# Redesigning a minibinder against a bacterial matrixin family metalloprotease

The target was a bacterial matrixin family metalloprotease.

Target sequence: MRRAALLLATLATLSACGGWDAYLREPNVYETLSPPYRISFATELDAQQGDFNALALAVEMWNDAHEGLLVIDRDPTANFLIYIGPYEDLLEDARGGSLRFPEGQICAIYIPSENATDFSLLAHEIGHCLGFDHTQNAGSIMYEEPGDASQISPDIVEVLAQLVENDVSE

Starting minibinder: MPPERRIKVRVTYRHRGRVLRVVEFEVTSTEEAREVAERLFFDALRQGFDVTGELSPDGEMMVIEIVLTESQVERVLGPQ

Structure prediction before any mutation:
């Protein structure tokens, strides 16, 4: 009885709230995630050692939230490609940007070279590639202002699990 | 006379979760959509905006979302 009641309350809470949709970009037209996502620098000639270290930390951060979510692949045919540039005429401390193609789940991540060692910024852009929107939680990696979060918050972990579970037919 | 492909481009400006402005227009090819989206995207990036872009699964809509800080709202939209 107690286990069945907990299961029903959990399912009813998730269904009744629909709250995990509030974490997703709008219009978000993807329905599920299909890990692993292969992530790479678009050209390794533009990346420095600190950039590789930042990528490793950002990937570990997300993989701690969901095992096997990302795989670093030194191949420009990866799903998520990181373009490090000099971007000129920046008016403020630029963050980064992402351009997502849900067909094939391809995403281009653009990071200014002066920010490319900031693993939190890179983890933030990966979150956009996974379909997450900004949150109002100041401790979240998906908060709209720069921060130094080093973990994916439990609310995002829960949404991530739902997105992956909805894809798996096993 | 090959059929024209119509792809909507939607640019949404937000601040603190509020939609402040939406700009829509159409382009006639996937290549044009990507060129326009890239131009809009990099212009936003250079201005220090948090910018994301997404092509819809059916390939008929390109969505660009720009998140502004308080000072950026004034710069983009004028005094509010």

All structures and binding outcomes here were predicted by computer, not measured at the bench.

## 1. R14V

Binder Arg14, on the first strand, formed a salt bridge with target Asp133. The R14V mutant came out behind in the prediction, so the starting design remained the reference, the best design so far. Valine made no steady target contact, and binder Val67 lost its packing on target Glu144. Removing the charge pair was the likely cost.

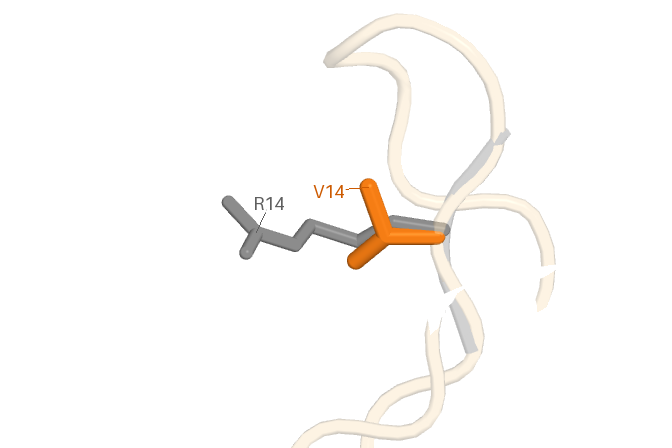
R14V, with the old side chain (gray) overlaid on the new (orange); target residues, blue in other close-ups, are too distant to appear. Each close-up shows one of several predicted models, with close polar atoms joined by dashes; a bond that most other predictions lack is treated as absent in the text.

## 2. L45H

Leu45, on the binder's first helix, rested against target Tyr87 and Gly96. With histidine there, predicted binding was reduced. His45 kept both contacts, reached target Tyr110 and Pro112, and hydrogen-bonded to Tyr87 and the Arg95 backbone. These added contacts did not explain the loss, though burying a polar ring may have cost more than they repaid.

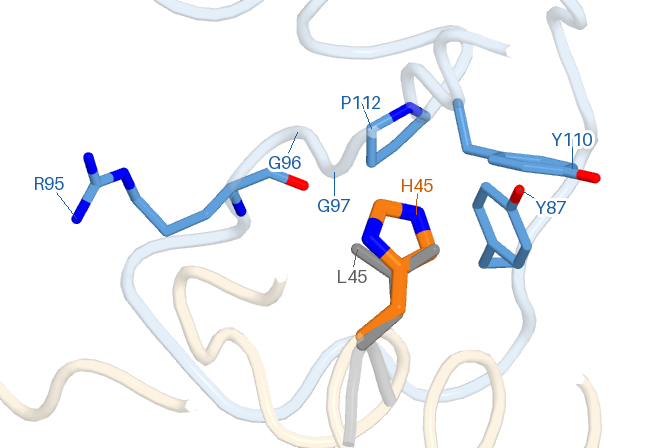
L45H among target Tyr87, Arg95, Gly96, Tyr110 and Pro112.

## 3. D50S+G53N+V67S

On the binder's third strand, Asp50 formed a salt bridge with target Arg95 and hydrogen bonds with His124 and His134. Binder Gly53 paired with the backbone of target Ser98 and Arg100, while Val67, on the fourth strand, touched target His134 and Glu144.

The combination was predicted to be severely damaging. The model could not place the binder reliably, and no single change could be blamed.

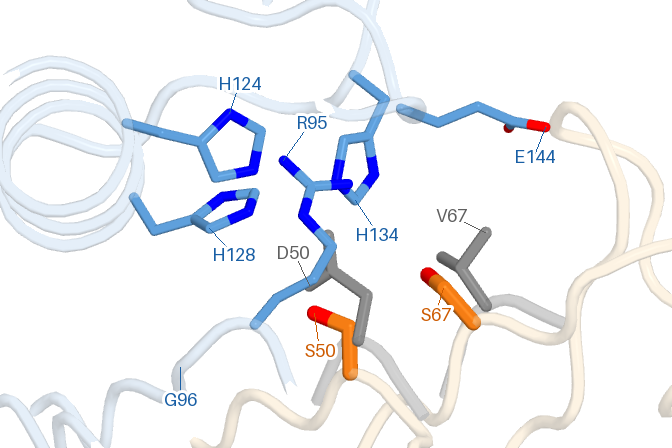
D50S and V67S overlaid on the reference pose, near target Arg95, His124, His128, His134 and Glu144.

## 4. D50V

This mutant changed only binder Asp50, which engaged target Arg95, His124 and His134 despite lying near the like-charged Glu125. Valine made the design far less likely to bind, by the model, and left its placement uncertain. A hydrocarbon side chain can form neither salt bridges nor hydrogen bonds, which probably mattered at so polar a site.

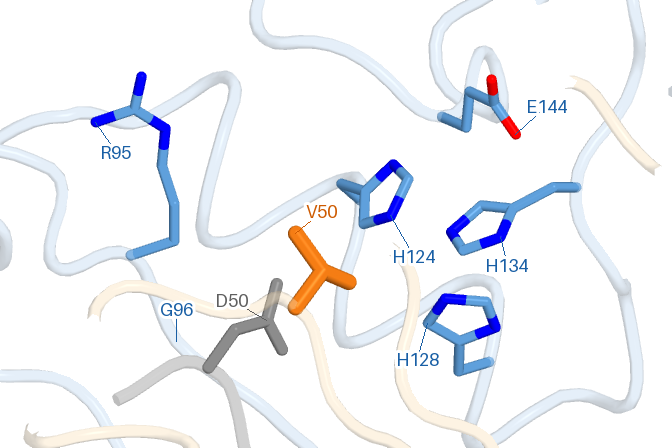
D50V beside target Arg95, His124, His128 and His134.

## 5. D50L

Leucine, which branches at the same carbon as aspartate, took the place of binder Asp50 opposite the target's histidines and Arg95. Predicted binding fell sharply, and no dependable complex emerged. A roughly similar shape was apparently no substitute for the carboxylate.

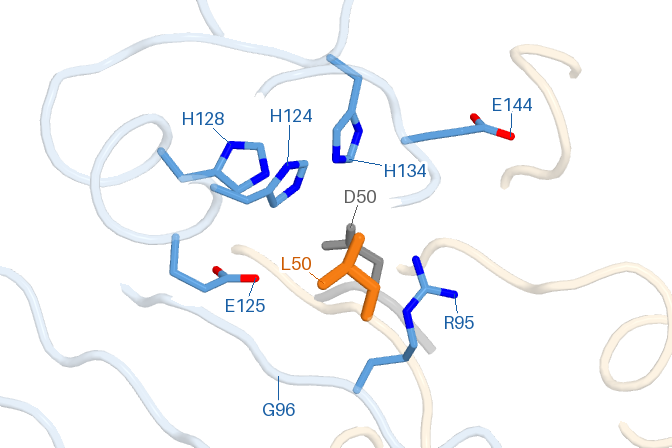
D50L with target Arg95, His124, Glu125, His128 and His134.

## 6. R10W+G48I+G53M

Arg10, on the binder's first strand, had no steady target contact, and loop residue Gly48 only grazed target Ala94. Binder Gly53 hydrogen-bonded through its backbone to target Arg25, Ser98 and Arg100.

The mutant came out far behind in the prediction, without a well-defined binding position. Replacing glycines with bulky residues may have crowded the strand pairing or strained the loop, but the changes were not tested separately.

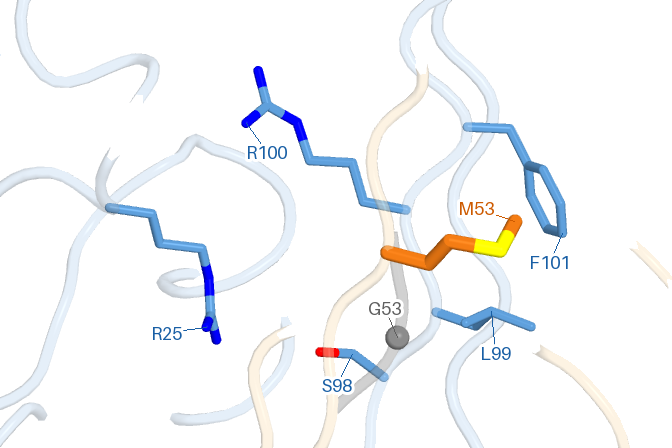
G53M next to target Arg25, Ser98, Leu99, Arg100 and Phe101.

## 7. D50I

Isoleucine, a residue common in strands, replaced binder Asp50, the partner of target Arg95, His124 and His134. It was predicted to diminish binding greatly, and the docking was uncertain. Valine, leucine and isoleucine had now behaved alike, suggesting that aspartate's polar contacts outweighed any repulsion from target Glu125.

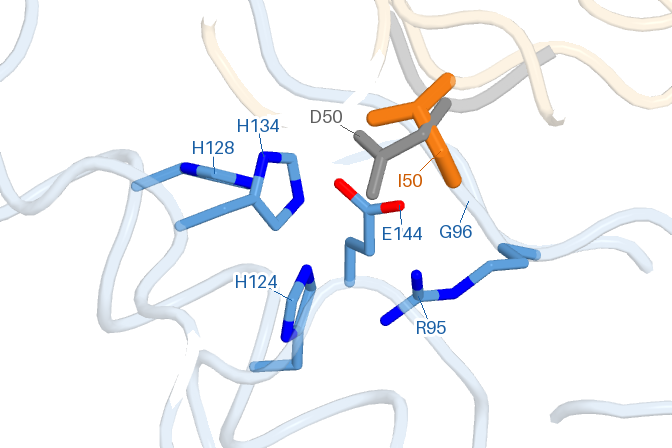
D50I overlaid on the reference pose, facing target Arg95, His124, His128 and His134.

## 8. R46N+E54R+V67I

Arg46, on the binder's first helix, shared a backbone hydrogen bond with target Leu91. Glu54, on its third strand, formed a salt bridge with target Arg25 and touched Val29 and Arg100. Binder Val67 lay against target His134 and Glu144.

By the model, this mutant was much less likely to bind, and its contacts could not be trusted. Placing a positive Arg54 near two target arginines was a plausible cause, although the other changes may have contributed.

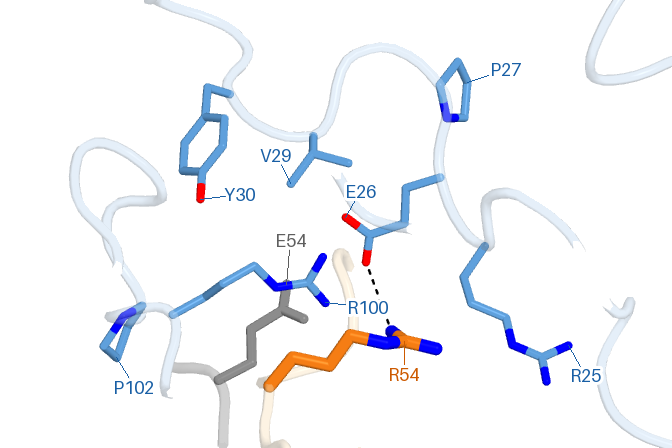
E54R near target Arg25, Val29, Arg100 and Pro102.

## 9. E54I

Here binder Glu54 alone was changed, removing the charge that paired with target Arg25. The change was predicted to be damaging.

The binder shifted. Ile54 settled against target Trp20, Leu24 and Pro102, and binder Ser56 also reached Trp20, while binder Phe41, Thr52 and Pro57 each lost a contact. The new hydrophobic packing seemingly could not make up for the salt bridge and the original alignment.

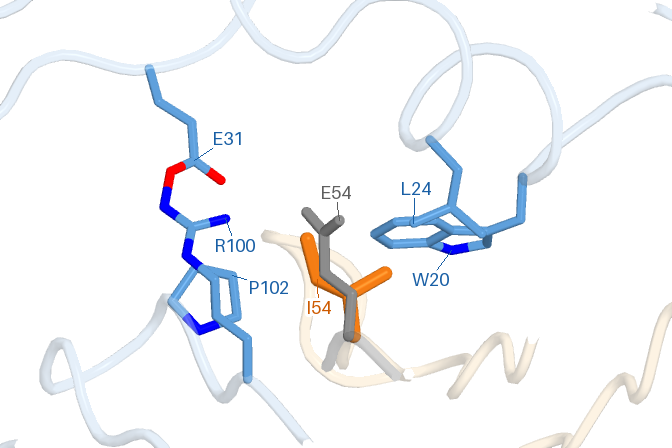
E54I with the old binder overlaid on the new pose, among target Trp20, Leu24, Arg100 and Pro102.

## 10. M62L

Met62, on the binder's fourth strand, only brushed target Leu99. Predicted binding was essentially unchanged with leucine, and the reference was kept. Leu62 had no steady target contact, though binder Arg46 gained one with target Leu90. Position 62 was probably too peripheral for this conservative swap to matter.

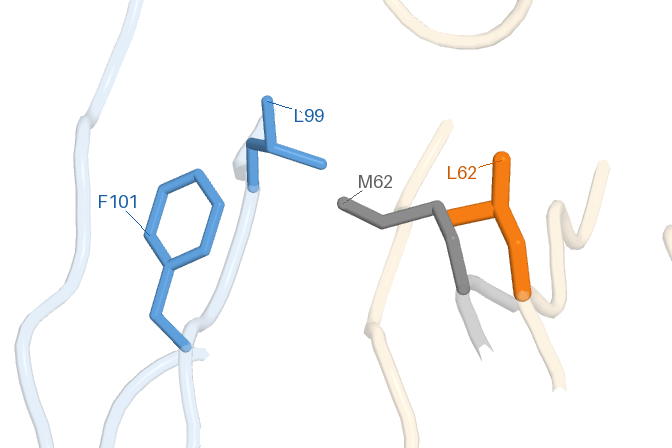
M62L near target Leu99 and Phe101.

## 11. S56D

Binder Ser56, in the loop after the third strand, made glancing contact with target Val29. Aspartate was predicted to boost binding, and this mutant became the reference.

Asp56 rested on target Pro102, and binder Leu55 gained packing on target Leu99, while binder Pro57 let go of target Val29. No new salt bridge appeared, so the benefit may have come from how the loop seated the end of the strand.

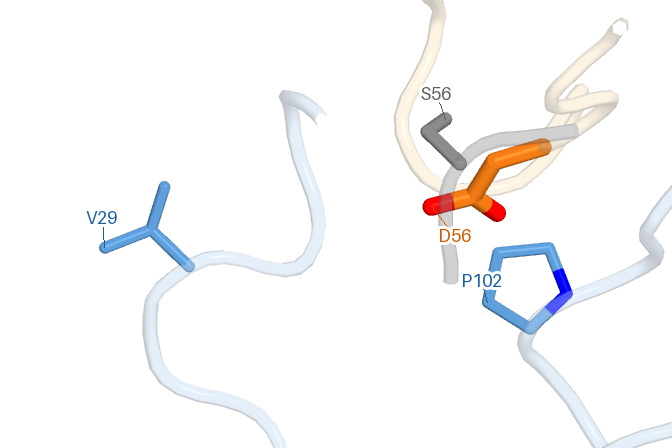
S56D with target Val29 and Pro102.

## 12. D58R

In the same binder loop, Asp58 lay close to the like-charged target Glu103. Reversing its charge reduced predicted binding relative to the new reference. Arg58 found no steady partner, and binder Leu55 and Asp56 lost their contacts with target Leu99 and Pro102, respectively. The change may have unsettled the loop without gaining a salt bridge in return.

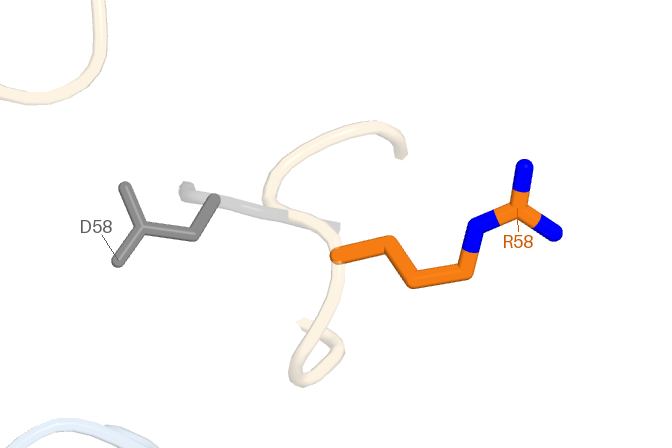
D58R with the old binder overlaid on the new pose and no target residue close enough to draw.

## 13. R14S+V67A+R75Q

Binder Arg14 paired with target Asp133, and binder Val67 touched target His134 and Glu144. Arg75, on the binder's second helix, had no steady target contact in this reference.

The mutant fell behind in the prediction. Ser14 lost the salt bridge, and Ala67 scarcely reached His134. The result was consistent with R14V, but the lost packing could also have been responsible.

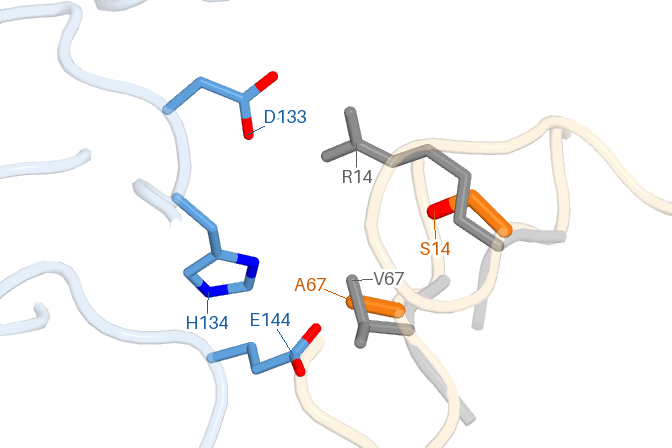
V67A and R14S with target Asp133, His134 and Glu144.

## 14. D56R

Arginine replaced binder Asp56, which had leaned on target Pro102. Predicted binding was greatly reduced. Arg56 only skimmed target Glu26 and Pro27, and binder Leu55 lost its packing on target Leu99 and Phe101. A long, positive side chain seemed to disturb the seating that the short, acidic one supported.

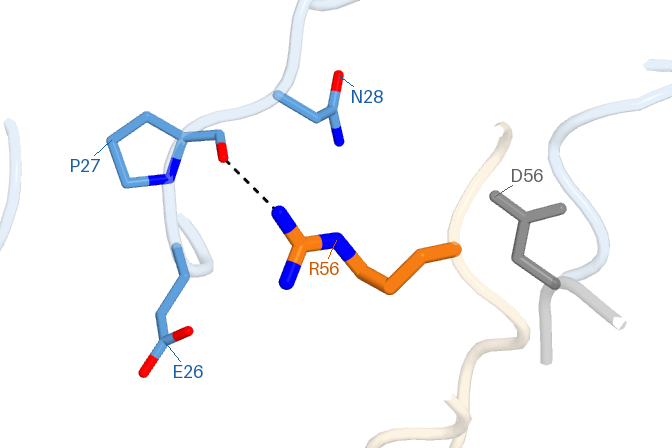
D56R with the old binder overlaid on the new pose, near target Glu26, Pro27 and Asn28.

## 15. T28I+R46K+D56S

Thr28, on the binder's second strand, made no steady target contact. In this reference binder Arg46 lay against target Glu88, and binder Asp56 against target Pro102.

Together, the changes were predicted to be highly damaging. Ile28 remained uninvolved, while Lys46 touched target Leu90 and made a backbone hydrogen bond with Leu91. Binder Asp50 lost its salt bridge to target Arg95, and binder Leu55 came off target Leu99 and Phe101. That echo of D56R made the removal of Asp56 a suspect, though not necessarily the only cause.

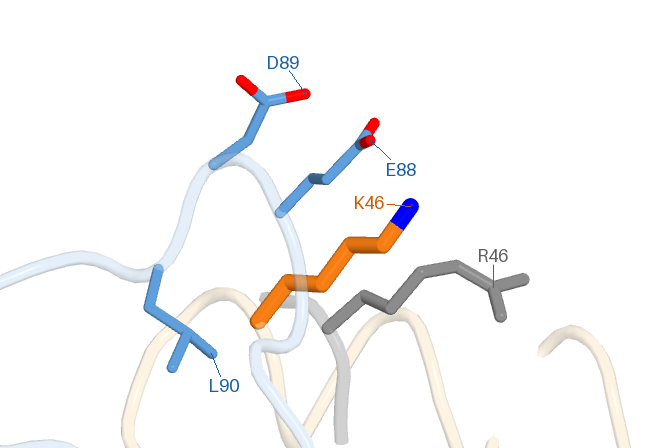
R46K beside target Glu88, Asp89 and Leu90.

## 16. L45M+Q47E+F49W

On the reference's first helix, Leu45 touched target Gly96 and Gln47 had no steady partner. Phe49, on the binder's third strand, just grazed Gly96. The mutant came out ahead in the prediction and became the reference.

Met45 nestled against target Leu90, Gly96 and Tyr110, while Glu47 only brushed target Leu91. Trp49 packed against target Arg95, Glu145 and Pro146 and made a backbone hydrogen bond with Arg95. Further backbone hydrogen bonds linked binder Val51 to target Gly96 and binder Gly17 to target Glu144.

The salt bridge from binder Asp50 to target Arg95 disappeared, as did the packing gained with S56D. Broader packing and longer strand pairing plausibly outweighed these losses, but no single change could be credited.

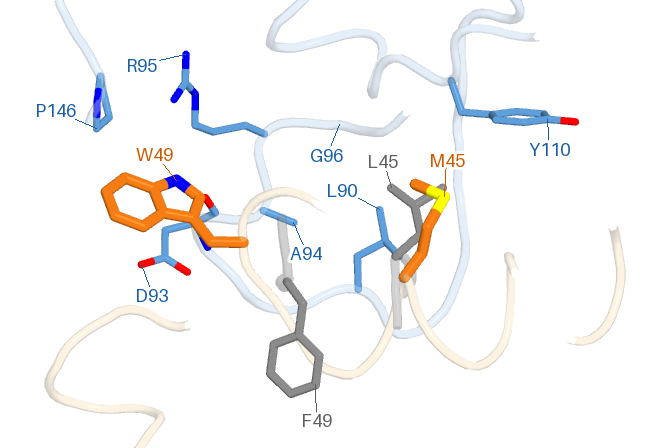
L45M and F49W among target Leu90, Arg95, Gly96, Tyr110 and Pro146.

## What this target wants from a binder

The best design overall carried L45M+Q47E+F49W+S56D. It came out far ahead of the start in the prediction, with a confidently modelled interface.

Final sequence: MPPERRIKVRVTYRHRGRVLRVVEFEVTSTEEAREVAERLFFDAMREGWDVTGELDPDGEMMVIEIVLTESQVERVLGPQ

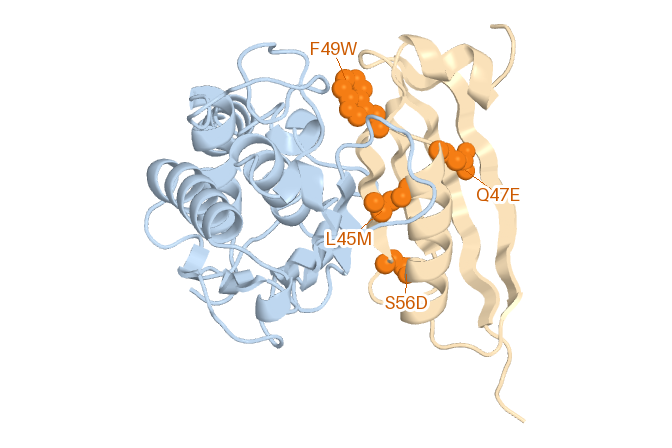
The whole final complex, with the target pale blue, the binder pale orange and the changed side chains as orange spheres.

The predictions favored a binder strand, Trp49 to Leu55, paired backbone to backbone with target Arg95 to Arg100. Along it, they favored aspartate at position 50, facing target His124 and His134, and glutamate at 54, near target Arg25 and Arg100. Gly53 looked worth keeping, although it was only changed in combinations.

Around that strand, the preferred binder had a short acidic residue at 56 and Arg14 opposite target Asp133. Its first helix laid Phe41, Phe42 and Met45 against the target surface around Tyr110. Flexible, nonpolar Met45 and large, aromatic Trp49 were favored as a set with Glu47.

The predictions argued against branched hydrophobic residues at binder positions 14, 50 and 54, histidine at 45, and arginine at 56 or 58. Extra contacts alone did not ensure better predicted binding: the favored design added packing while keeping its strand pairing and its hydrogen bonds to the target's histidines.